# Designing a minibinder against YigI

The target is the medium/long-chain acyl-CoA thioesterase YigI from Pseudomonadota.

Target sequence: MSLSPIQVSQGFNLMLGVQLLDWTAQGVTGQMRLRADMLNSAGIAHGGVYCSLLDFACGVAGCHAPEGEPRKFCVTLSLNTNFIASAVEGDLLTVRARRVGGGSRLFFAEAEIHNEDGALLAKGSGAFRHISPRNQDMRG

Starting binder, 79 residues: SEVDEVVRKLEEVIEEALSKKEFNLIGVPKDQIGSISIEVLKEAGKRLKEKYKKERNVKVQVFSDGENILILLRELPRR

A model of the two together, with the target as the first chain:
């Protein structure tokens, strides 16, 4: 019987279209092409798009587990963002995040977004809480 | 062996994804593949990583999320 694989990204993160390039104990790298529907009224990247990328990458970075071991899940408690430079439609944005502290219940992470030329576009840092994959004490 | 069987099953998933040019995070539900120990999954992941890097120039990383086996695929740059 053939296996029926599934798309793991769902909801908002699926709509963003972020592709993971690497996911290790040292951090995560992801990429996203900036689309026309991600621009603000001035025709540059909406700040919310930067926030969404930083939030995604920080959470993924802190939820890594060694190969063969189940990864963790998390929810965002706080995210602080500095918007540094603009991006335009068609730009390829690379986000890199790493865990910078925490323990078994809470972790802290930081991330940066760069364009193809290596220019820094945004920085973020946040606090996150680990949750069970199917938290039976909380309705999902 | 059990590792060999897991490798073969996951290879089917990886090959289908590569044929569609879909290089990202794939989930294989646990109920489709059965109970697999951590040690078996680690060894299978190691073999897949080595094979796909060598034969297809593809980076493979295998994880678990408790309900699924997760496979991250990335086509590596050519020299």
């Amino acid at each position: 019987m053939s296996l029926s694989p599934i798309q793991v990204s769902q909801g908002f993160n699926l709509m963003l279209g972020v592709q993971l390039l690497d996911w290790t104990a040292q951090g995560v790298t992801g990429q996203m092409r900036l689309r026309a529907d991600m621009l603000n009224s001035a025709g540059i990247a909406h700040g919310g798009v930067y926030c969404s990328l930083l939030d995604f990458a920080c959470g993924v970075a802190g939820c890594h587990a060694p190969e063969g071991e189940p990864r963790k899940f998390c929810v965002t408690l706080s995210l602080n963002t500095n918007f540094i430079a603009s991006a335009v439609e068609g730009d390829l944005l690379t986000v890199r995040a790493r865990r910078v502290g925490g323990g078994s219940r809470l972790f802290f992470a930081e991330a940066e977004i760069h364009n193809e030329d290596g220019a820094l576009l945004a920085k973020g840092s946040g606090a996150f809480r680990h949750i069970s994959p199917r938290n039976q004490d909380m309705r999902g | 062996s059990e590792v060999d069987e897991v490798v073969r099953k996951l290879e089917e998933v990886i090959e289908e994804a590569l044929s569609k040019k879909e290089f990202n995070l794939i989930g294989v539900p646990k109920d489709q593949i059965g109970s697999i120990s951590i040690e078996v999954l680690k060894e299978a992941g190691k073999r897949l990583k080595e094979k796909y890097k060598k034969e297809r120039n593809v980076k493979v990383q295998v994880f678990s999320d408790g309900e699924n086996i997760l496979i991250l695929l990335r086509e590596l740059p050519r020299r």

The binder meets three parts of YigI. Its first helix and first strand lie against the target's N-terminal loop, around L3 to V8. Its second and third strands meet the target strand at Q19 to W23. Its second helix and second strand touch the target loop from E67 to R71.

All structures and binding outcomes here come from computed predictions, not measurements. Each trial makes replacements in the incumbent, the best design so far. Residues belong to the binder unless marked as the target's.

## Trial 1

Problem: Would K42Q, K59N, Q61N and L72F together hurt the binder's grip?

Solution: Yes, predicted binding weakens. In the incumbent, K42 touches target E67, K59 forms a salt bridge with target D22, Q61 hydrogen-bonds to the backbone of target W23, and L72 rests on target L20 and D22. Removing positive charges near acidic residues may be costly, but the variant has no reliable pose and no replacement can be singled out.

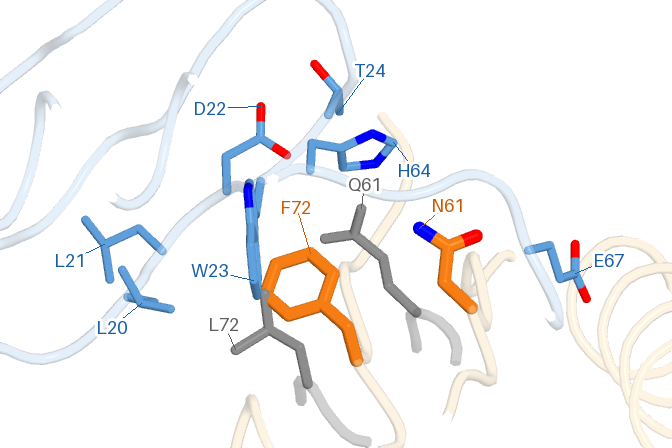
L72F and Q61N near target L20, D22 and W23, with old side chains gray, new ones orange and target residues blue. Dashes in these pictures mark polar contacts in a single prediction; only those that persist from model to model count as bonds in the text.

## Trial 2

Problem: How do L25V, I26V, Q32N and K49E compare with the incumbent?

Solution: The variant is predicted to underperform it, and its placement is uncertain. The first three replacements shorten side chains that touch target V8, P5 and S4, respectively. K49E puts an acid where lysine pairs with target E67. Lost packing or charge repulsion could be responsible.

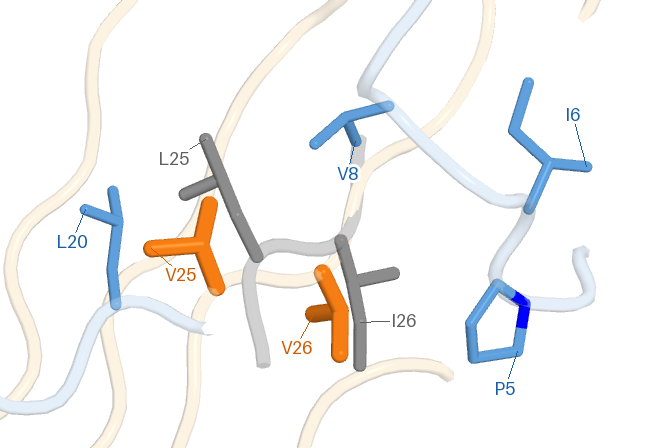
L25V and I26V beside target P5, I6, V8 and L20.

## Trial 3

Problem: How does L72I stack up against the incumbent?

Solution: It is roughly level in predicted binding. Leucine contacts target L20 and D22, while isoleucine contacts target L20, L21 and W23. A few contacts appear elsewhere, and N24 loses its hydrogen bond to the backbone of target L20. Either aliphatic shape seems to suit this strand, and the incumbent stays.

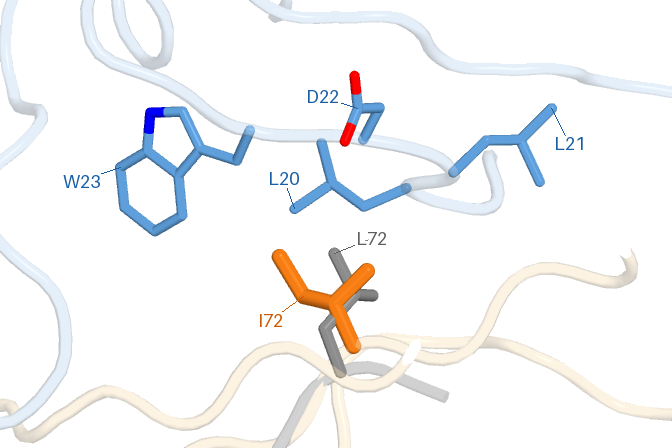
L72I against target L20 to W23.

## Trial 4

Problem: What verdict would you give F63M?

Solution: Neutral, as predicted binding is flat. Methionine lies against target W23 just as phenylalanine does, though L41 loses contact with target G68. A flexible hydrophobic chain can apparently stand in for the ring. F63 is retained.

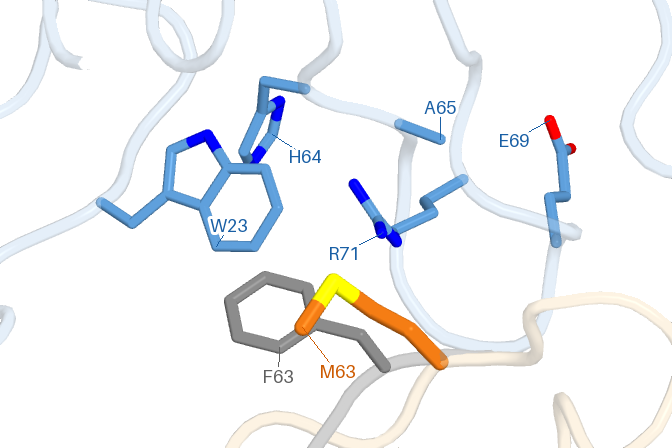
F63M near target W23, H64 and R71.

## Trial 5

Problem: True or false: K42A makes the binder weaker in the prediction.

Solution: True, predicted binding drops. Lysine reaches from the second helix to target E67, and the alanine variant has no dependable pose. Both length and positive charge are removed, and either may matter beside this acidic loop.

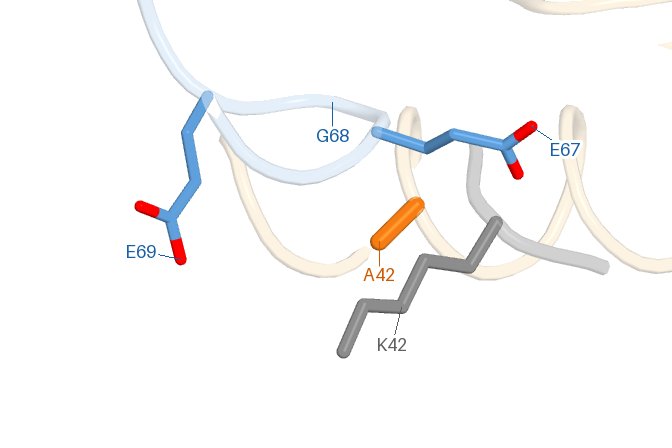
K42A beside target E67, G68 and E69.

## Trial 6

Problem: Is predicted binding lower or higher after F63W?

Solution: It is predicted to be lower, with no clear placement on the target. Since phenylalanine and methionine both fit against target W23, the larger indole may be too bulky for the space.

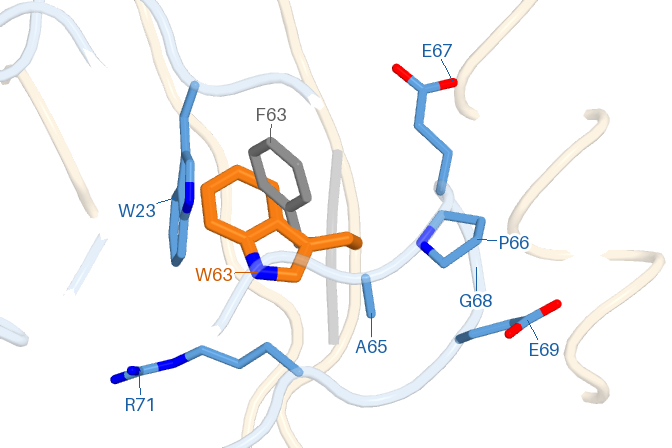
F63W, laid onto the earlier design's pose, near target W23 and A65 to E69.

## Trial 7

Problem: Would Q61M loosen the binder's hold?

Solution: Yes, weaker binding is expected. Glutamine hydrogen-bonds to the backbone of target W23, and methionine is similar in size but lacks the amide. Losing that bond is a plausible cause, though the new pose is too uncertain to confirm it.

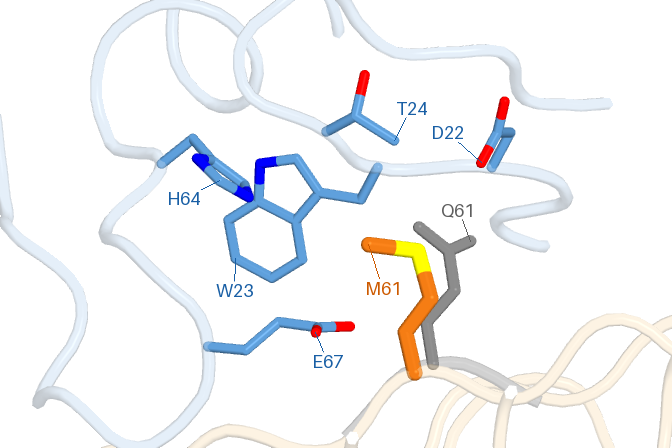
Q61M near target D22, W23 and T24.

## Trial 8

Problem: How would you rate S64A against the incumbent?

Solution: It is predicted to bind less well, and no trustworthy pose emerges. S64 shares a backbone-to-backbone hydrogen bond with target R71, which alanine could also make, so that contact does not explain the loss. A polar side chain may be preferred here.

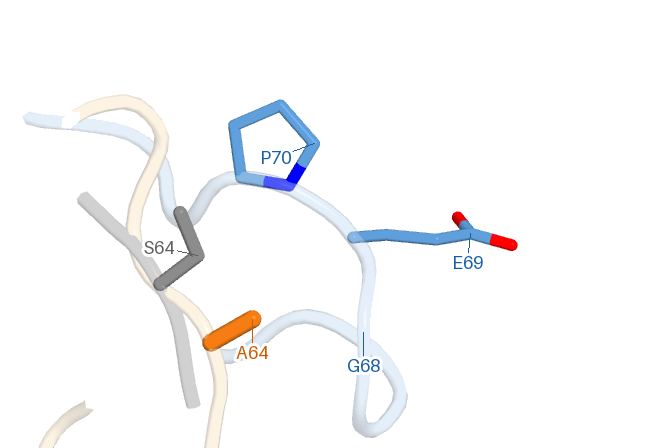
S64A beside target G68, E69 and P70.

## Trial 9

Problem: Where does E16R stand relative to the incumbent?

Solution: It is about level in the prediction, although its pose is doubtful. E16, on the first helix, has no steady target contact to lose, and reversing its charge with arginine brings no evident benefit. The incumbent stays.

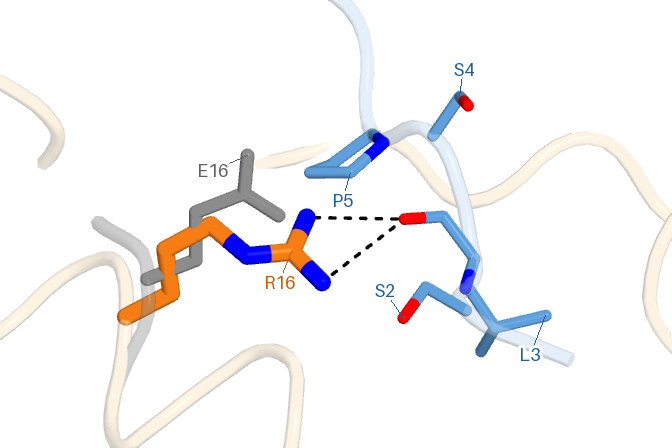
E16R near target S2 to P5.

## Trial 10

Problem: What is your verdict on K42R, F63M, L70Y and L72I together?

Solution: Unfavourable: predicted binding falls and the pose is unresolved. F63M and L72I are each neutral alone. Suspicion therefore falls on the bulkier arginine at the contact with target E67, the tyrosine replacing a leucine that touches target V8, or the combination itself.

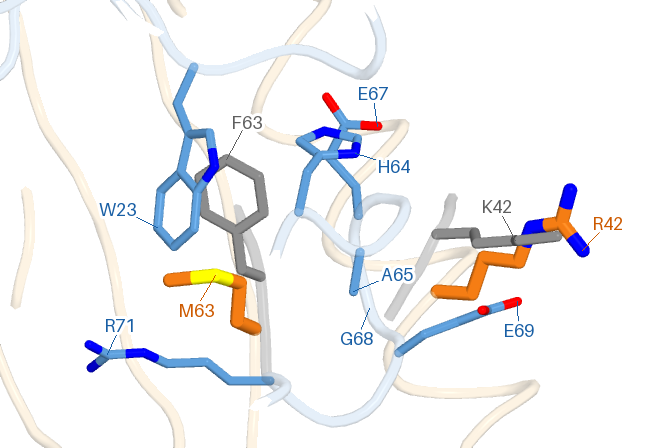
F63M and K42R near target W23 and E67 to E69.

## Trial 11

Problem: True or false: E16K, N24S, L25Q and I26M together weaken predicted binding.

Solution: False, predicted binding is far stronger, and all four are carried forward. Where L25 rests on target V8, Q25 hydrogen-bonds to target Q7, S9 and the backbone of L20, and lies against target Q19. Its amide seems well suited to these polar groups.

The other three make only faint contact: K16 with target S2 and L3, S24 with target Q19 and L20, and M26 with target I6 and V8. N24's hydrogen bond to target L20 and I26's packing against target P5 are gone. Elsewhere, K9 and V28 meet target L3, and I38 reaches target P70. Q25 is a tempting explanation, but the gain belongs to the set.

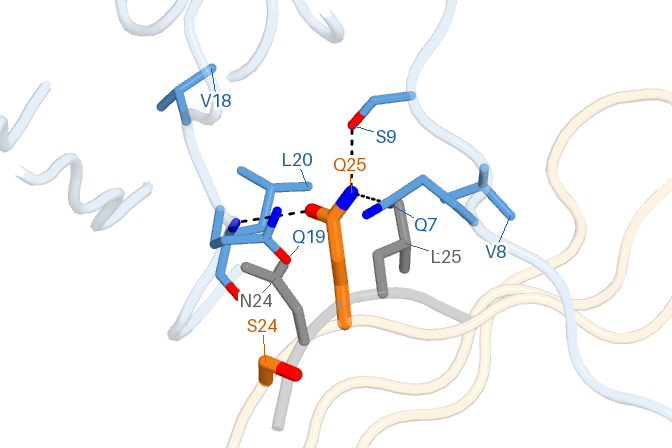
L25Q and N24S among target Q7 to S9 and V18 to L20.

## Trial 12

Problem: Does predicted binding fall or rise with K9E, E12K, Q25L and F63Y?

Solution: It falls sharply in the prediction, leaving no convincing pose. Q25L removes the amide behind the new hydrogen bonds. K9E and E12K reverse charges near target L3, and F63Y adds a hydroxyl to the ring touching target W23 and E67. Any of these could contribute.

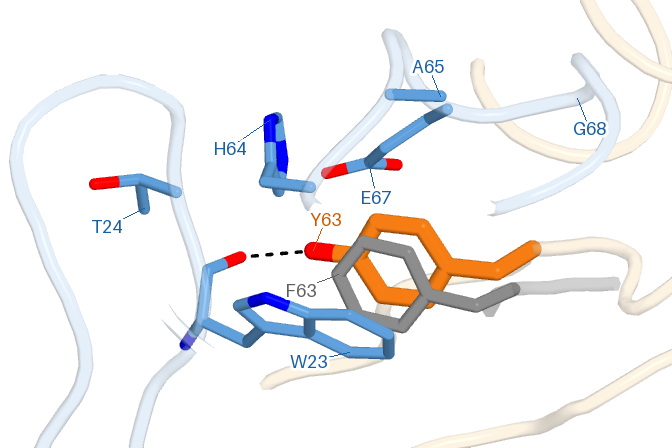
F63Y near target W23, H64 and E67.

## Trial 13

Problem: Would L41Q hurt the grip on YigI?

Solution: Yes, predicted binding is far weaker. Leucine sits against target G68, which glutamine only grazes. I38 shifts from target E69 and P70 to G68, K42 gains contact with target E67, and Q25 loses its bond to target Q7. A hydrophobic side chain here probably helps seat the second helix on the loop.

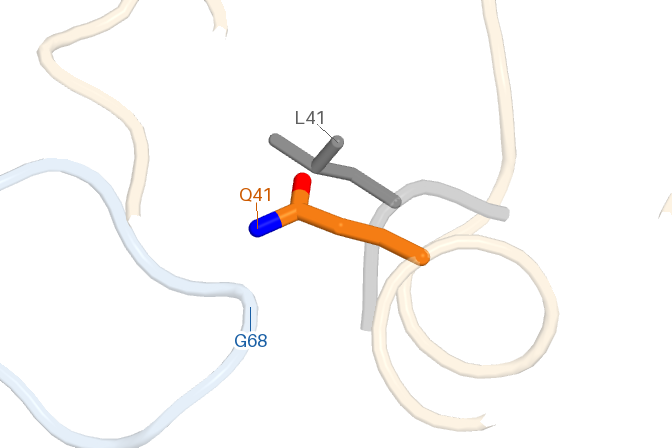
L41Q beside target G68.

## Trial 14

Problem: How does R74M measure up to the incumbent?

Solution: It is expected to underperform by a wide margin. In the incumbent, R74 lies against target D22 and forms a salt bridge with it. Methionine offers a long chain but no charge, which suggests that the ion pair matters, though the variant cannot be placed reliably.

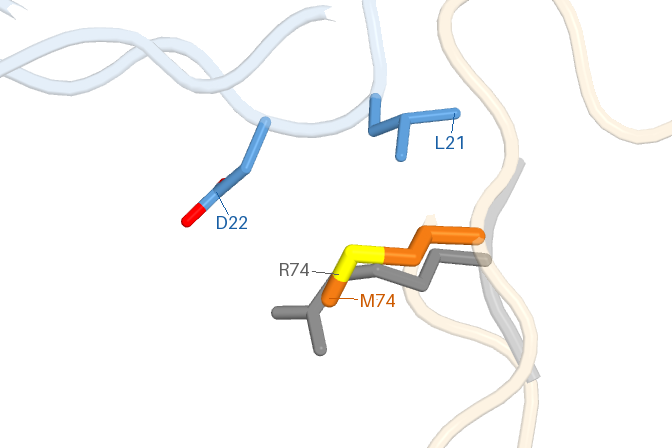
R74M near target L21 and D22.

## Trial 15

Problem: Is Q32R ahead of the incumbent or behind it?

Solution: It is ahead in predicted binding and becomes the incumbent. This loop position trades a hydrogen bond to the backbone of target S4 for packing against target L3. E12 and K16 gain hydrogen bonds to the backbone of target L3, and K16 also bonds to target S2. V28 and I33 lose touch with target L3, and Q25 loses its bond to target Q7. Arginine's long chain may help settle the target's N-terminus against the first helix.

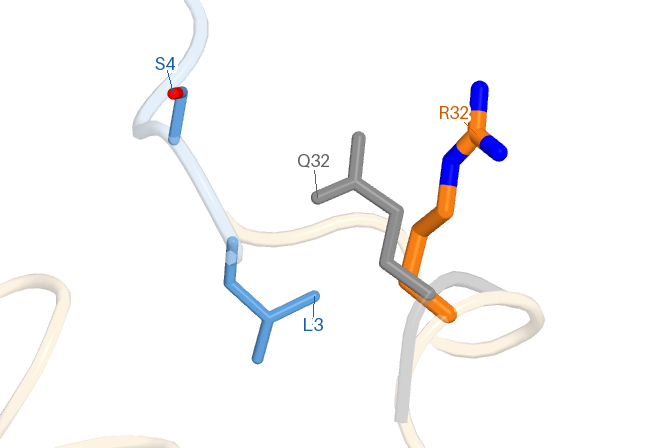
Q32R beside target L3 and S4.

## Trial 16

Problem: How would you judge S64N?

Solution: Favourable: predicted binding rises, and the replacement is kept. Asparagine preserves the backbone bond to target R71, adds a hydrogen bond to the backbone of target G68, and rests against target E69 and P70. I38 gains contact with target G68, while K42 shifts to target E67, giving up G68 and its salt bridge with E69. Together with the loss from alanine, this suggests that the loop favours a compact polar side chain here.

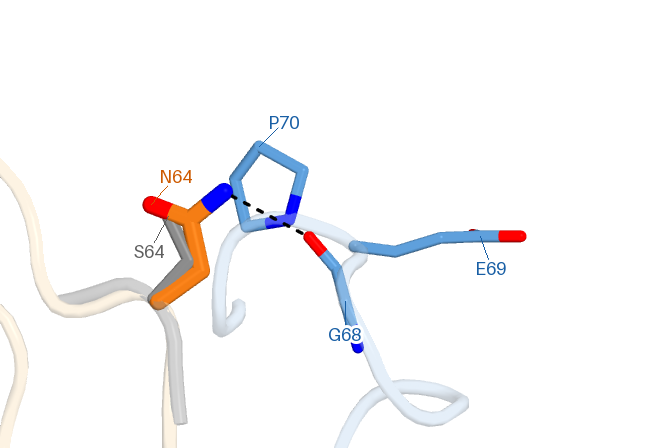
S64N against target G68, E69 and P70.

## What YigI wants from a binder

The best design comes from trial 16 and carries E16K, N24S, L25Q, I26M, Q32R and S64N. Its interface is modelled with confidence, and its predicted binding is far better than that of the start.

Final sequence: SEVDEVVRKLEEVIEKALSKKEFSQMGVPKDRIGSISIEVLKEAGKRLKEKYKKERNVKVQVFNDGENILILLRELPRR

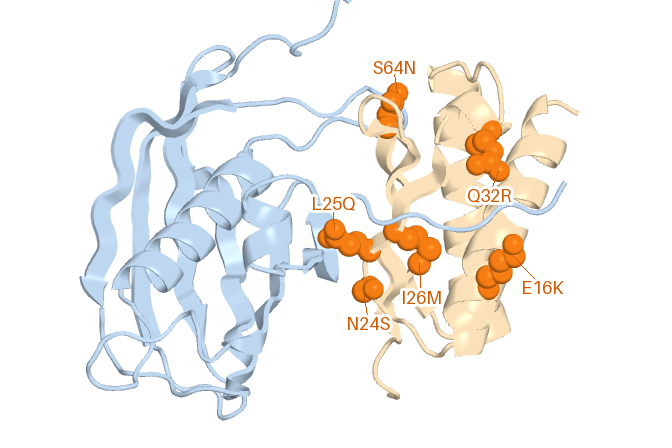
The final complex, with the target pale blue, the binder pale orange and side chains that differ from the start as orange spheres.

At the target's N-terminal loop, the predictions favour R32 against target L3, with E12 and K16 supplying hydrogen bonds. Q25 links target S9 to the backbone of target L20, although its benefit is seen only alongside other replacements.

Along the target strand, they favour positive charge facing target D22, supplied by R74 and also K59, and a hydrogen-bonding Q61 for the backbone of target W23. Position 63 accepts phenylalanine or methionine, and position 72 leucine or isoleucine, though the two substitutes are neutral only as single changes.

At the target's E67 to R71 loop, they favour hydrophobic L41, long and basic K42, and the amide of N64. They argue against glutamine at 41, alanine at 42 or 64, tryptophan at 63, and methionine in place of polar Q61 or charged R74.